Scientist: The target is a pectinesterase inhibitor domain-containing protein from asterids.

Target sequence: MIARNLTFNTQNLIQPTSSLQAAPASQRATLPGIGMTSIRLVQYNVSDTMSHVKMLLLKDKQLDSHNTSCLKACLEVYSNAIASIKHATKSYNTKQYYDANIQISAVIADATTCEDGFMEKQGGVSPLTKRNDNTIQLSSVALSVVNFMFYNRSMEFKLTR

Starting binder: RRRRRRRRILEWLPKLSEEQIEKLIEVLMKALAAFDTVDPDDLIEEVSEVAEEVFDEAEEAME

The two are predicted to dock like this:
């Protein structure tokens, strides 16, 4: 256990304190901590987006029937995305990186489904484009970091200086 | 400006260079350090902007 943590700490871009060696899941400036930060940003973004969709459905008096139906669909897929990112967090914390990536990929699909629904009507404009783009970008960052950890875990723990 | 990057991002994620991964790690390190003191919306925007640049570079390299 100790050797794994020491090797991992020296392989990251940041020099964590020695106290982080005893609690790898709580590491702040290590590669696992950086990966967790990316997942936390996704979790915050999808939760905030779902709250925003609820607000639009409740308070926006200018919604037509198409946008209303699309926002209701977005509410459903973002509810699924929240469950997916929570599952990814659990998988990530138990070093099940393959499973974590499957769940993060589902978040991308959910944001895509939400955005595409608005475009099915000619001239349709999504009120959620920036938020869906952020969901896709943040999830892609998380996939990239977790995938990088998966491939480097069995070969080397030294990444950069 | 509006791009449908959805399915294609999974096709080229294994093709990111170590330099591109390091850019993502660097912006995430900044986000981690600022997480308790900066509005999360600002962190999301900063990370998303760097990510868009990195992924656009990777996508163009495949073209």
């Amino acid at each position: 256990m100790i050797a794994r943590n020491l090797t991992f700490n020296t392989q990251n871009l940041i020099q964590p304190t020695s106290s982080l060696q005893a609690a790898p899941a709580s590491q702040r400036a290590t590669l696992p901590g950086i990966g967790m930060t990316s997942i936390r940003l996704v979790q915050y973004n999808v939760s905030d987006t779902m709250s925003h969709v609820k607000m639009l459905l409740l308070k926006d008096k200018q919604l037509d029937s198409h946008n209303t139906s699309c926002l209701k669909a977005c509410l459903e897929v973002y509810s699924n995305a929240i469950a997916s990112i929570k599952h990814a967090t659990k998988s990530y914390n138990t070093k099940q990186y393959y499973d974590a990536n499957i769940q993060i990929s589902a978040v991308i699909a959910d944001a895509t489904t939400c955005e595409d629904g608005f475009m099915e009507k000619q001239g349709g404009v999504s009120p959620l484009t920036k938020r869906n783009d952020n969901t896709i970008q943040l999830s892609s960052v998380a996939l990239s970091v977790v995938n990088f950890m998966f491939y480097n875990r069995s070969m080397e723990f030294k990444l950069t200086r | 400006r509006r791009r449908r990057r959805r399915r294609r991002i999974l096709e080229w994620l294994p093709k990111l260079s170590e330099e591109q991964i390091e850019k993502l790690i660097e912006v995430l390190m900044k986000a981690l350090a600022a997480f308790d003191t900066v509005d999360p919306d600002d962190l999301i925007e900063e990370v998303s902007e760097v990510a868009e640049e990195v992924f656009d570079e990777a996508e163009e390299a495949m073209e």

Colleague: Every structure and binding outcome here is a computer prediction, not a measurement.

Scientist: Would Pro14→Ser, in the binder's loop, tighten or loosen the grip on the target?

Colleague: Loosen it, by prediction. Proline grazes target Asn147, whereas serine finds no lasting partner, and binder Arg6 leaves target Ile136. Proline's rigidity may help shape this loop.

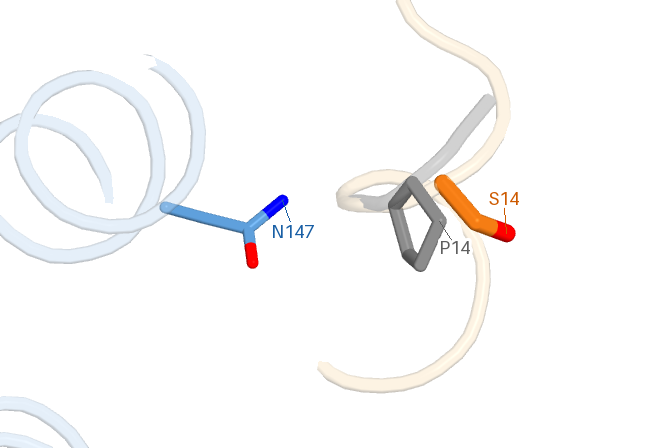
Pro14→Ser near target Asn147, with the old side chain gray, the new one orange and target residues blue. Here and below, any dashes link polar atoms that lie close in one sampled model; the description keeps to bonds found in a majority of the models.

Scientist: Does the neighboring Leu13→Pro variant hold on more tightly?

Colleague: Seemingly not; its predicted grip loosens. Either residue meets target Leu143, but the binder shifts, gaining contacts with target Ser140 and Val141 and losing Ile136. Proline may constrain the loop awkwardly here.

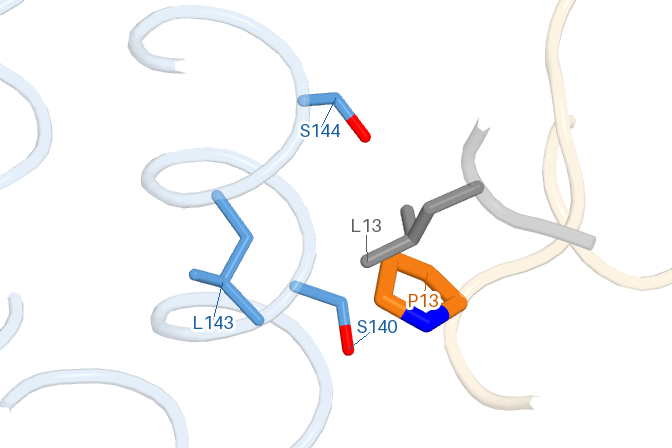
Leu13→Pro near target Ser140, Leu143 and Ser144, with the old binder overlaid on the new pose.

Scientist: Is binding gained or reduced with Phe35→Trp in helix 2 and Ile44→Met in helix 3?

Colleague: Reduced, in the model. Tryptophan keeps target Arg40 and Leu41 and adds Thr37. Methionine keeps target Tyr44, Asn45 and Leu138 but drops Asn134, which also loses its hydrogen bond to binder Ser48. Either replacement could be responsible.

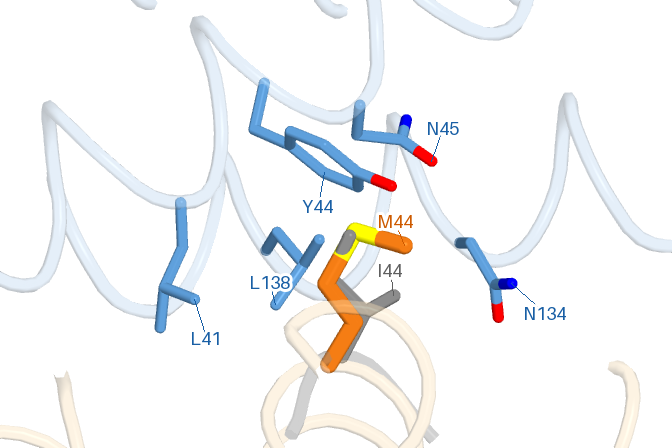
Ile44→Met among target Leu41, Tyr44, Asn45, Asn134 and Leu138.

Scientist: Would Pro14→Asn with Phe35→Arg tighten or loosen the grip?

Colleague: Loosen it greatly, the prediction says. Asparagine hydrogen-bonds to target Asn147, but arginine gives up phenylalanine's packing against target Arg40 and Leu41, perhaps repelled by Arg40. The binder moves, and its Arg6 loses a salt bridge to target Asp116.

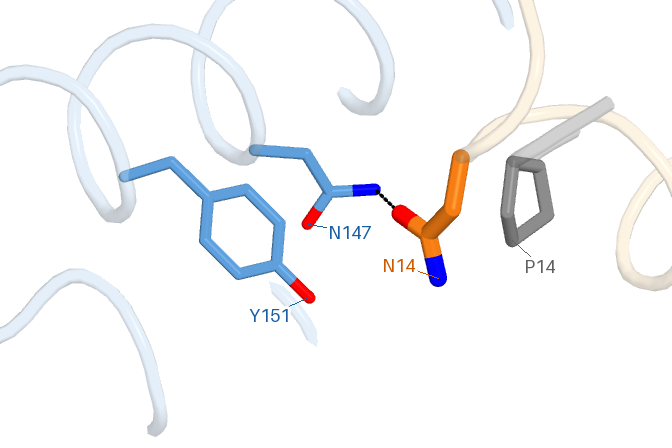
Pro14→Asn near target Asn147 and Tyr151.

Scientist: Does the design with Met29→Leu in helix 2 and Pro40→Asp in helix 3 hold on more tightly?

Colleague: Seemingly not; its modelled grip weakens. Methionine reaches target Leu13, Ile14 and Ile34, while the shorter leucine reaches only Ile34. Aspartate, like proline, rests against target Tyr44, though a charge may suit that ring less well. Their effects can't be separated.

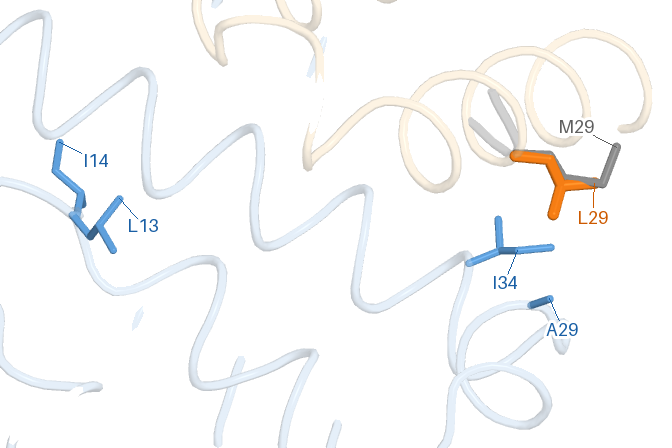
Met29→Leu near target Leu13, Ile14, Ala29 and Ile34.

Scientist: Is binding gained or reduced with Leu10→Arg in the loop and Ile44→Asn?

Colleague: Sharply reduced in the prediction, which no longer places the binder reliably. In the baseline, Leu10 only brushes target Ser105 and Leu143, while Ile44 nestles among target Tyr44, Asn45, Asn134 and Leu138. A polar residue in that partly greasy site is a plausible cause, though the arginine may contribute.

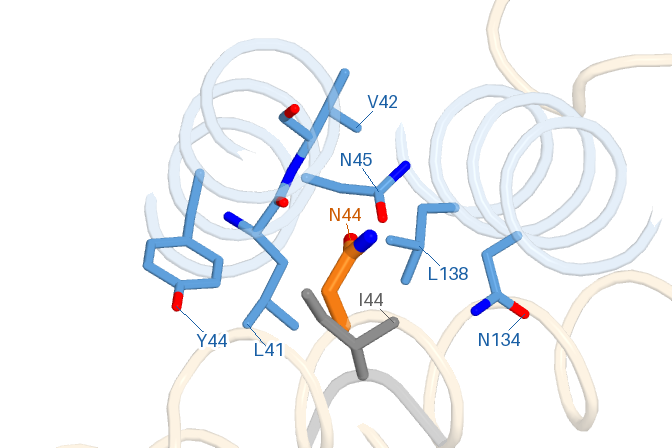
Ile44→Asn overlaid on the earlier pose, near target Leu41, Tyr44, Asn45, Asn134 and Leu138.

Scientist: Would Met29→Ala with Asp41→Arg, in helix 3, tighten or loosen the grip?

Colleague: Tighten it, by prediction, and this becomes the baseline. Binder Asp41 sits near another negative charge, target Asp48; arginine makes a salt bridge there instead. Alanine keeps only target Ile34, and binder Arg6 loses its bridge to target Asp116. The charge reversal probably outweighs those losses, although it isn't tested alone.

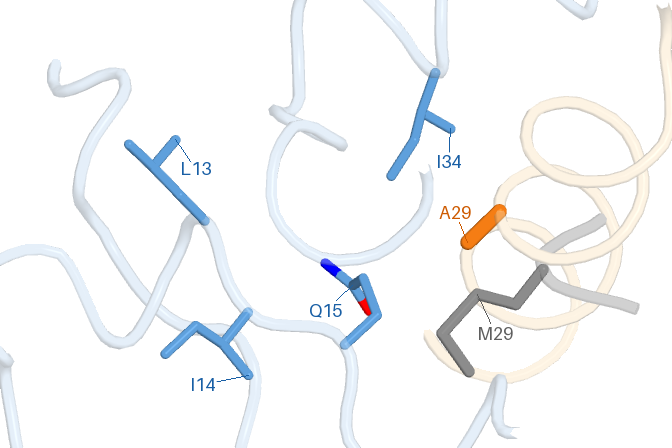
Met29→Ala near target Leu13, Ile14, Gln15 and Ile34.

Scientist: Does the Ala51→Gly variant, in helix 3, hold on more tightly?

Colleague: Seemingly yes, in the model, so it joins the baseline. Both residues merely skim target Gln137 and Val141, which explains little. However, the binder resettles: its Ile9, Leu28 and Val47 gain target Ile108, Thr37 and Val141, respectively, while its Arg6 leaves target Ile136. Removing a methyl group may permit that seating.

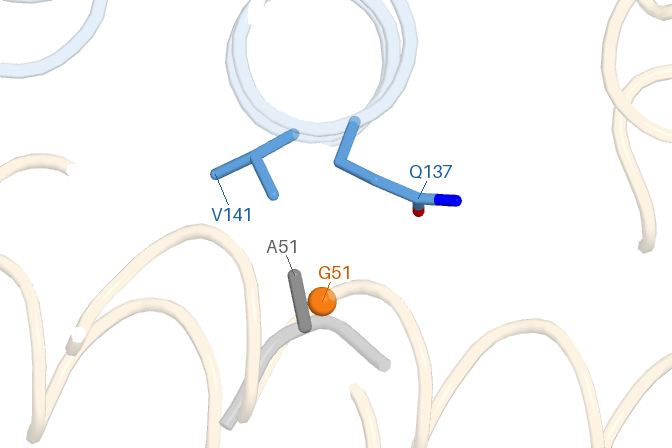
Ala51→Gly near target Gln137 and Val141.

Scientist: Is binding gained or reduced with Glu18→Pro in helix 2 and Ser48→Ala in helix 3?

Colleague: Neither; predicted binding is about level, so the baseline stays. Position 18 has no regular partner either way. Alanine loses serine's hydrogen bond to target Asn134 but lies against it and Leu138. Binder Arg6 regains target Thr112, Asp116 and Ile136, without net benefit.

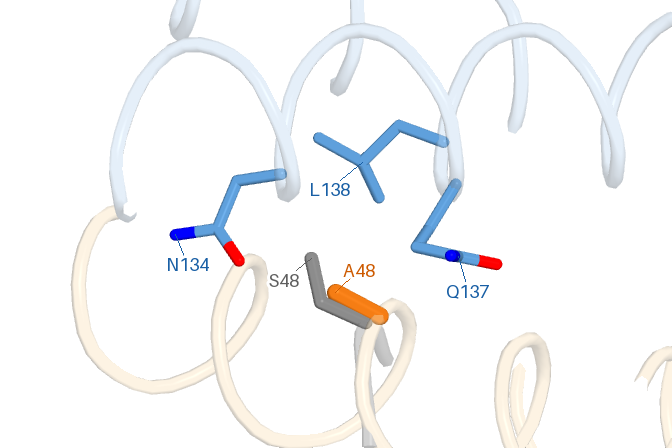
Ser48→Ala near target Asn134, Gln137 and Leu138.

Scientist: Would Glu52→Ser, in helix 3, tighten or loosen the grip?

Colleague: Likely neither, the model suggests. Serine removes a negative charge near target Asp133 and still meets Gln137. But binder Ile9 and Leu28 slip off target Ile108 and Thr37, possibly cancelling that relief.

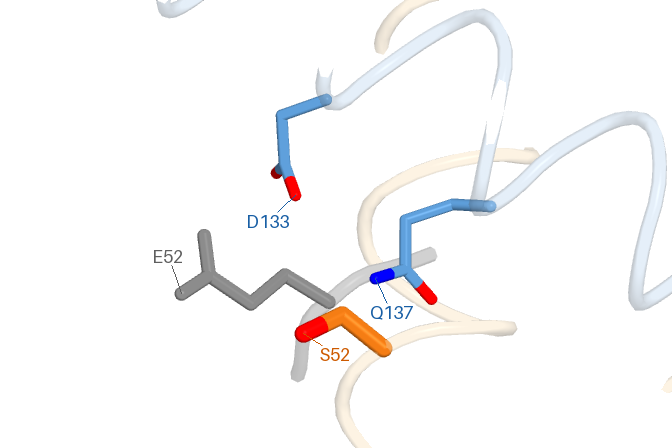
Glu52→Ser near target Asp133 and Gln137.

Scientist: Does the design with Ile25→Leu in helix 2 and Ile44→Val hold on more tightly?

Colleague: Seemingly not; its predicted grip stays similar. Leucine trades target Leu20, Ile34 and Phe148 for Leu31 and Val145, one hydrophobic set for another. Valine loses target Leu41, which isoleucine reaches in this baseline, but keeps the other neighbors.

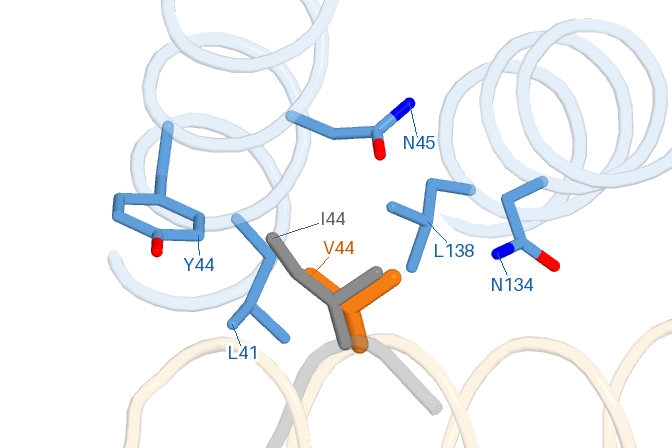
Ile44→Val among target Leu41, Tyr44, Asn45, Asn134 and Leu138.

Scientist: Is binding gained or reduced with Arg7→Ile in helix 1 and Pro40→Val?

Colleague: Greatly reduced, by prediction. In the baseline, Arg7 leans on target Thr112 and Pro40 on target Tyr44. The new design has no dependable placement, so its contacts can't explain the drop. Proline may help set the start of helix 3, but either replacement could matter.

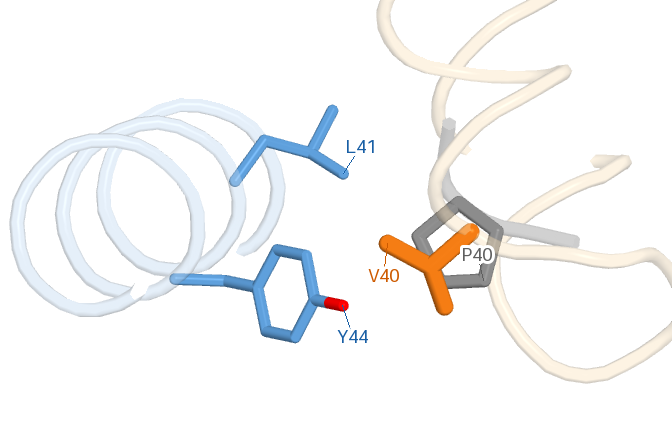
Pro40→Val near target Leu41 and Tyr44.

Scientist: Would Ser48→Ala alone tighten or loosen the grip?

Colleague: Neither is expected. Alanine again exchanges the hydrogen bond to target Asn134 for packing against Leu138, suggesting that this bond is dispensable.

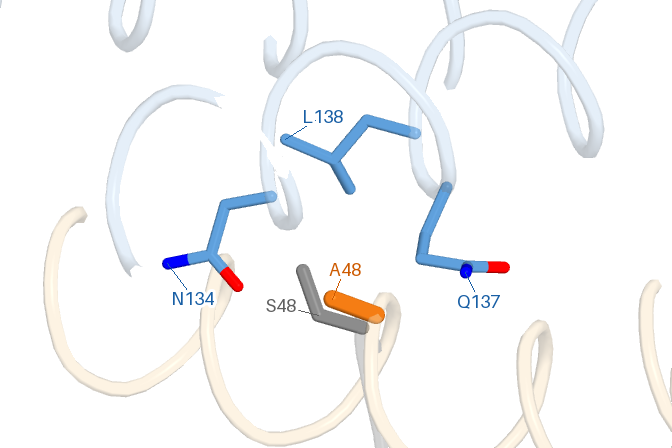
Ser48→Ala beside target Asn134, Gln137 and Leu138.

Scientist: Does the Ile21→Leu variant, in helix 2, hold on more tightly?

Colleague: Seemingly not; its computed grip is much the same. Both side chains lie against target Phe148, which appears to accept either shape. The binder shifts off target Ile108 and Thr37 at little apparent cost.

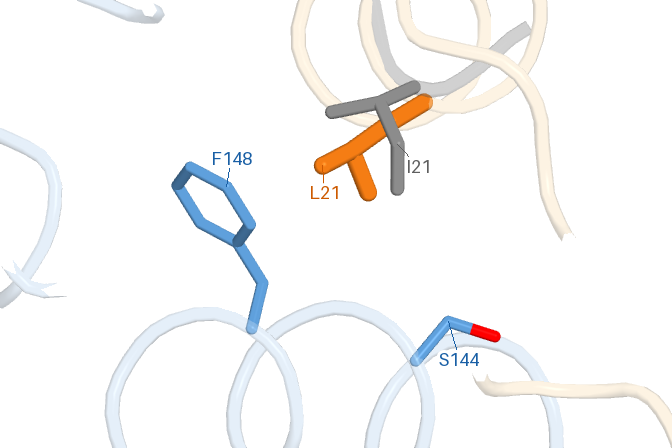
Ile21→Leu near target Ser144 and Phe148, with the old binder overlaid on the new pose.

Scientist: Is binding gained or reduced with Leu10→Gln and Glu52→Ser?

Colleague: Neither; the prediction hardly moves. Their respective contacts with target Ser105 and Gln137 become glancing, and the like charge near target Asp133 disappears. Binder position 10 apparently needn't be hydrophobic.

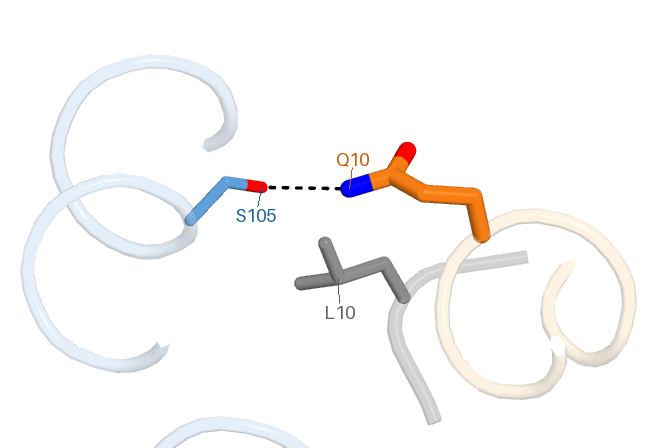
Leu10→Gln near target Ser105.

Scientist: Would Glu22→Ala and Phe35→Glu, both in helix 2, tighten or loosen the grip?

Colleague: Likely neither, as modelled. Alanine gives up contact with target Ser18. Glu35 replaces packing against target Arg40 and Leu41 with a salt bridge to Arg40, which may compensate. That fits the idea that arginine at this position is repelled, although both designs carry a second replacement.

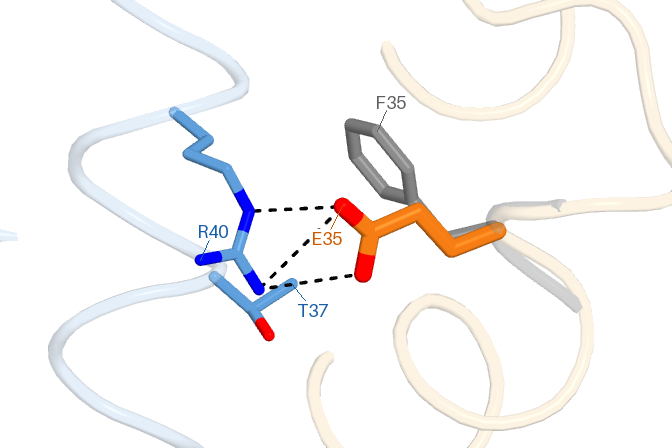
Phe35→Glu near target Thr37 and Arg40, with the old binder overlaid on the new pose.

Scientist: Does the variant with only Ile44→Val hold on more tightly?

Colleague: Seemingly not; its predicted grip stays similar. Valine loses target Leu41 but retains Tyr44, Asn45, Asn134 and Leu138, and binder Arg41 now also meets that tyrosine. A smaller branched hydrophobic residue appears sufficient.

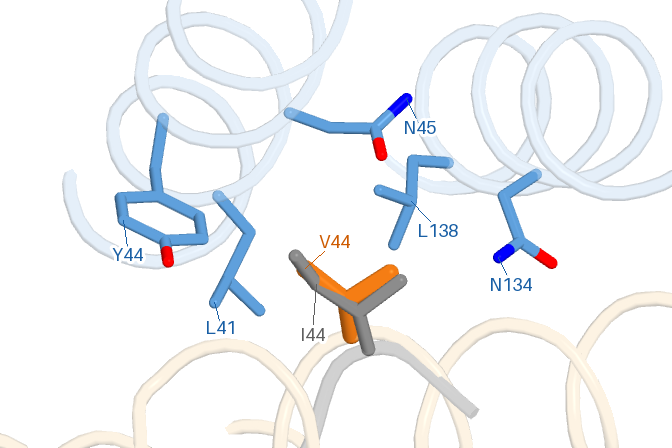
Ile44→Val beside target Leu41, Tyr44, Asn45, Asn134 and Leu138.

Scientist: Which design comes out best overall?

Colleague: The predictions favor the baseline carrying Met29→Ala, Asp41→Arg and Ala51→Gly: RRRRRRRRILEWLPKLSEEQIEKLIEVLAKALAAFDTVDPRDLIEEVSEVGEEVFDEAEEAME

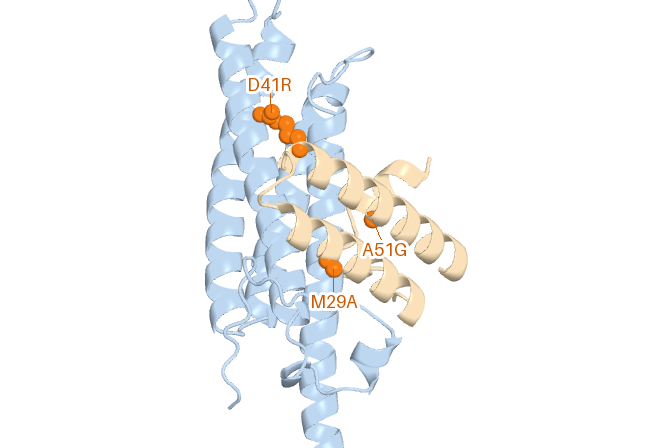
The final complex, with the target pale blue, the binder pale orange and side chains that differ from the start as orange spheres.

Scientist: What does this target want from a binder?

Colleague: The predictions favor broad hydrophobic packing against its helices, supported by complementary charges. Binder Ile9 and Leu13 cover target Leu143; binder Ile21 and Ile25 meet target Phe148; and binder Leu28, Val47 and Phe55 gather around target Val141. Binder position 44, between target Tyr44 and Leu138, suits isoleucine or valine.

For charge, they favor arginine at binder position 41, facing target Asp48, and the best design retains Glu45 opposite target Lys130. Binder position 35 accepts phenylalanine or glutamate beside target Arg40. Small residues work elsewhere on the binder: glycine at 51, serine or alanine at 48, and alanine at 29, at least alongside Arg41.

They disfavor proline at binder position 13 and serine at 14. Evidence from paired replacements, which is less certain, also argues for keeping binder Pro40 and avoiding asparagine or methionine at 44 and arginine or tryptophan at 35.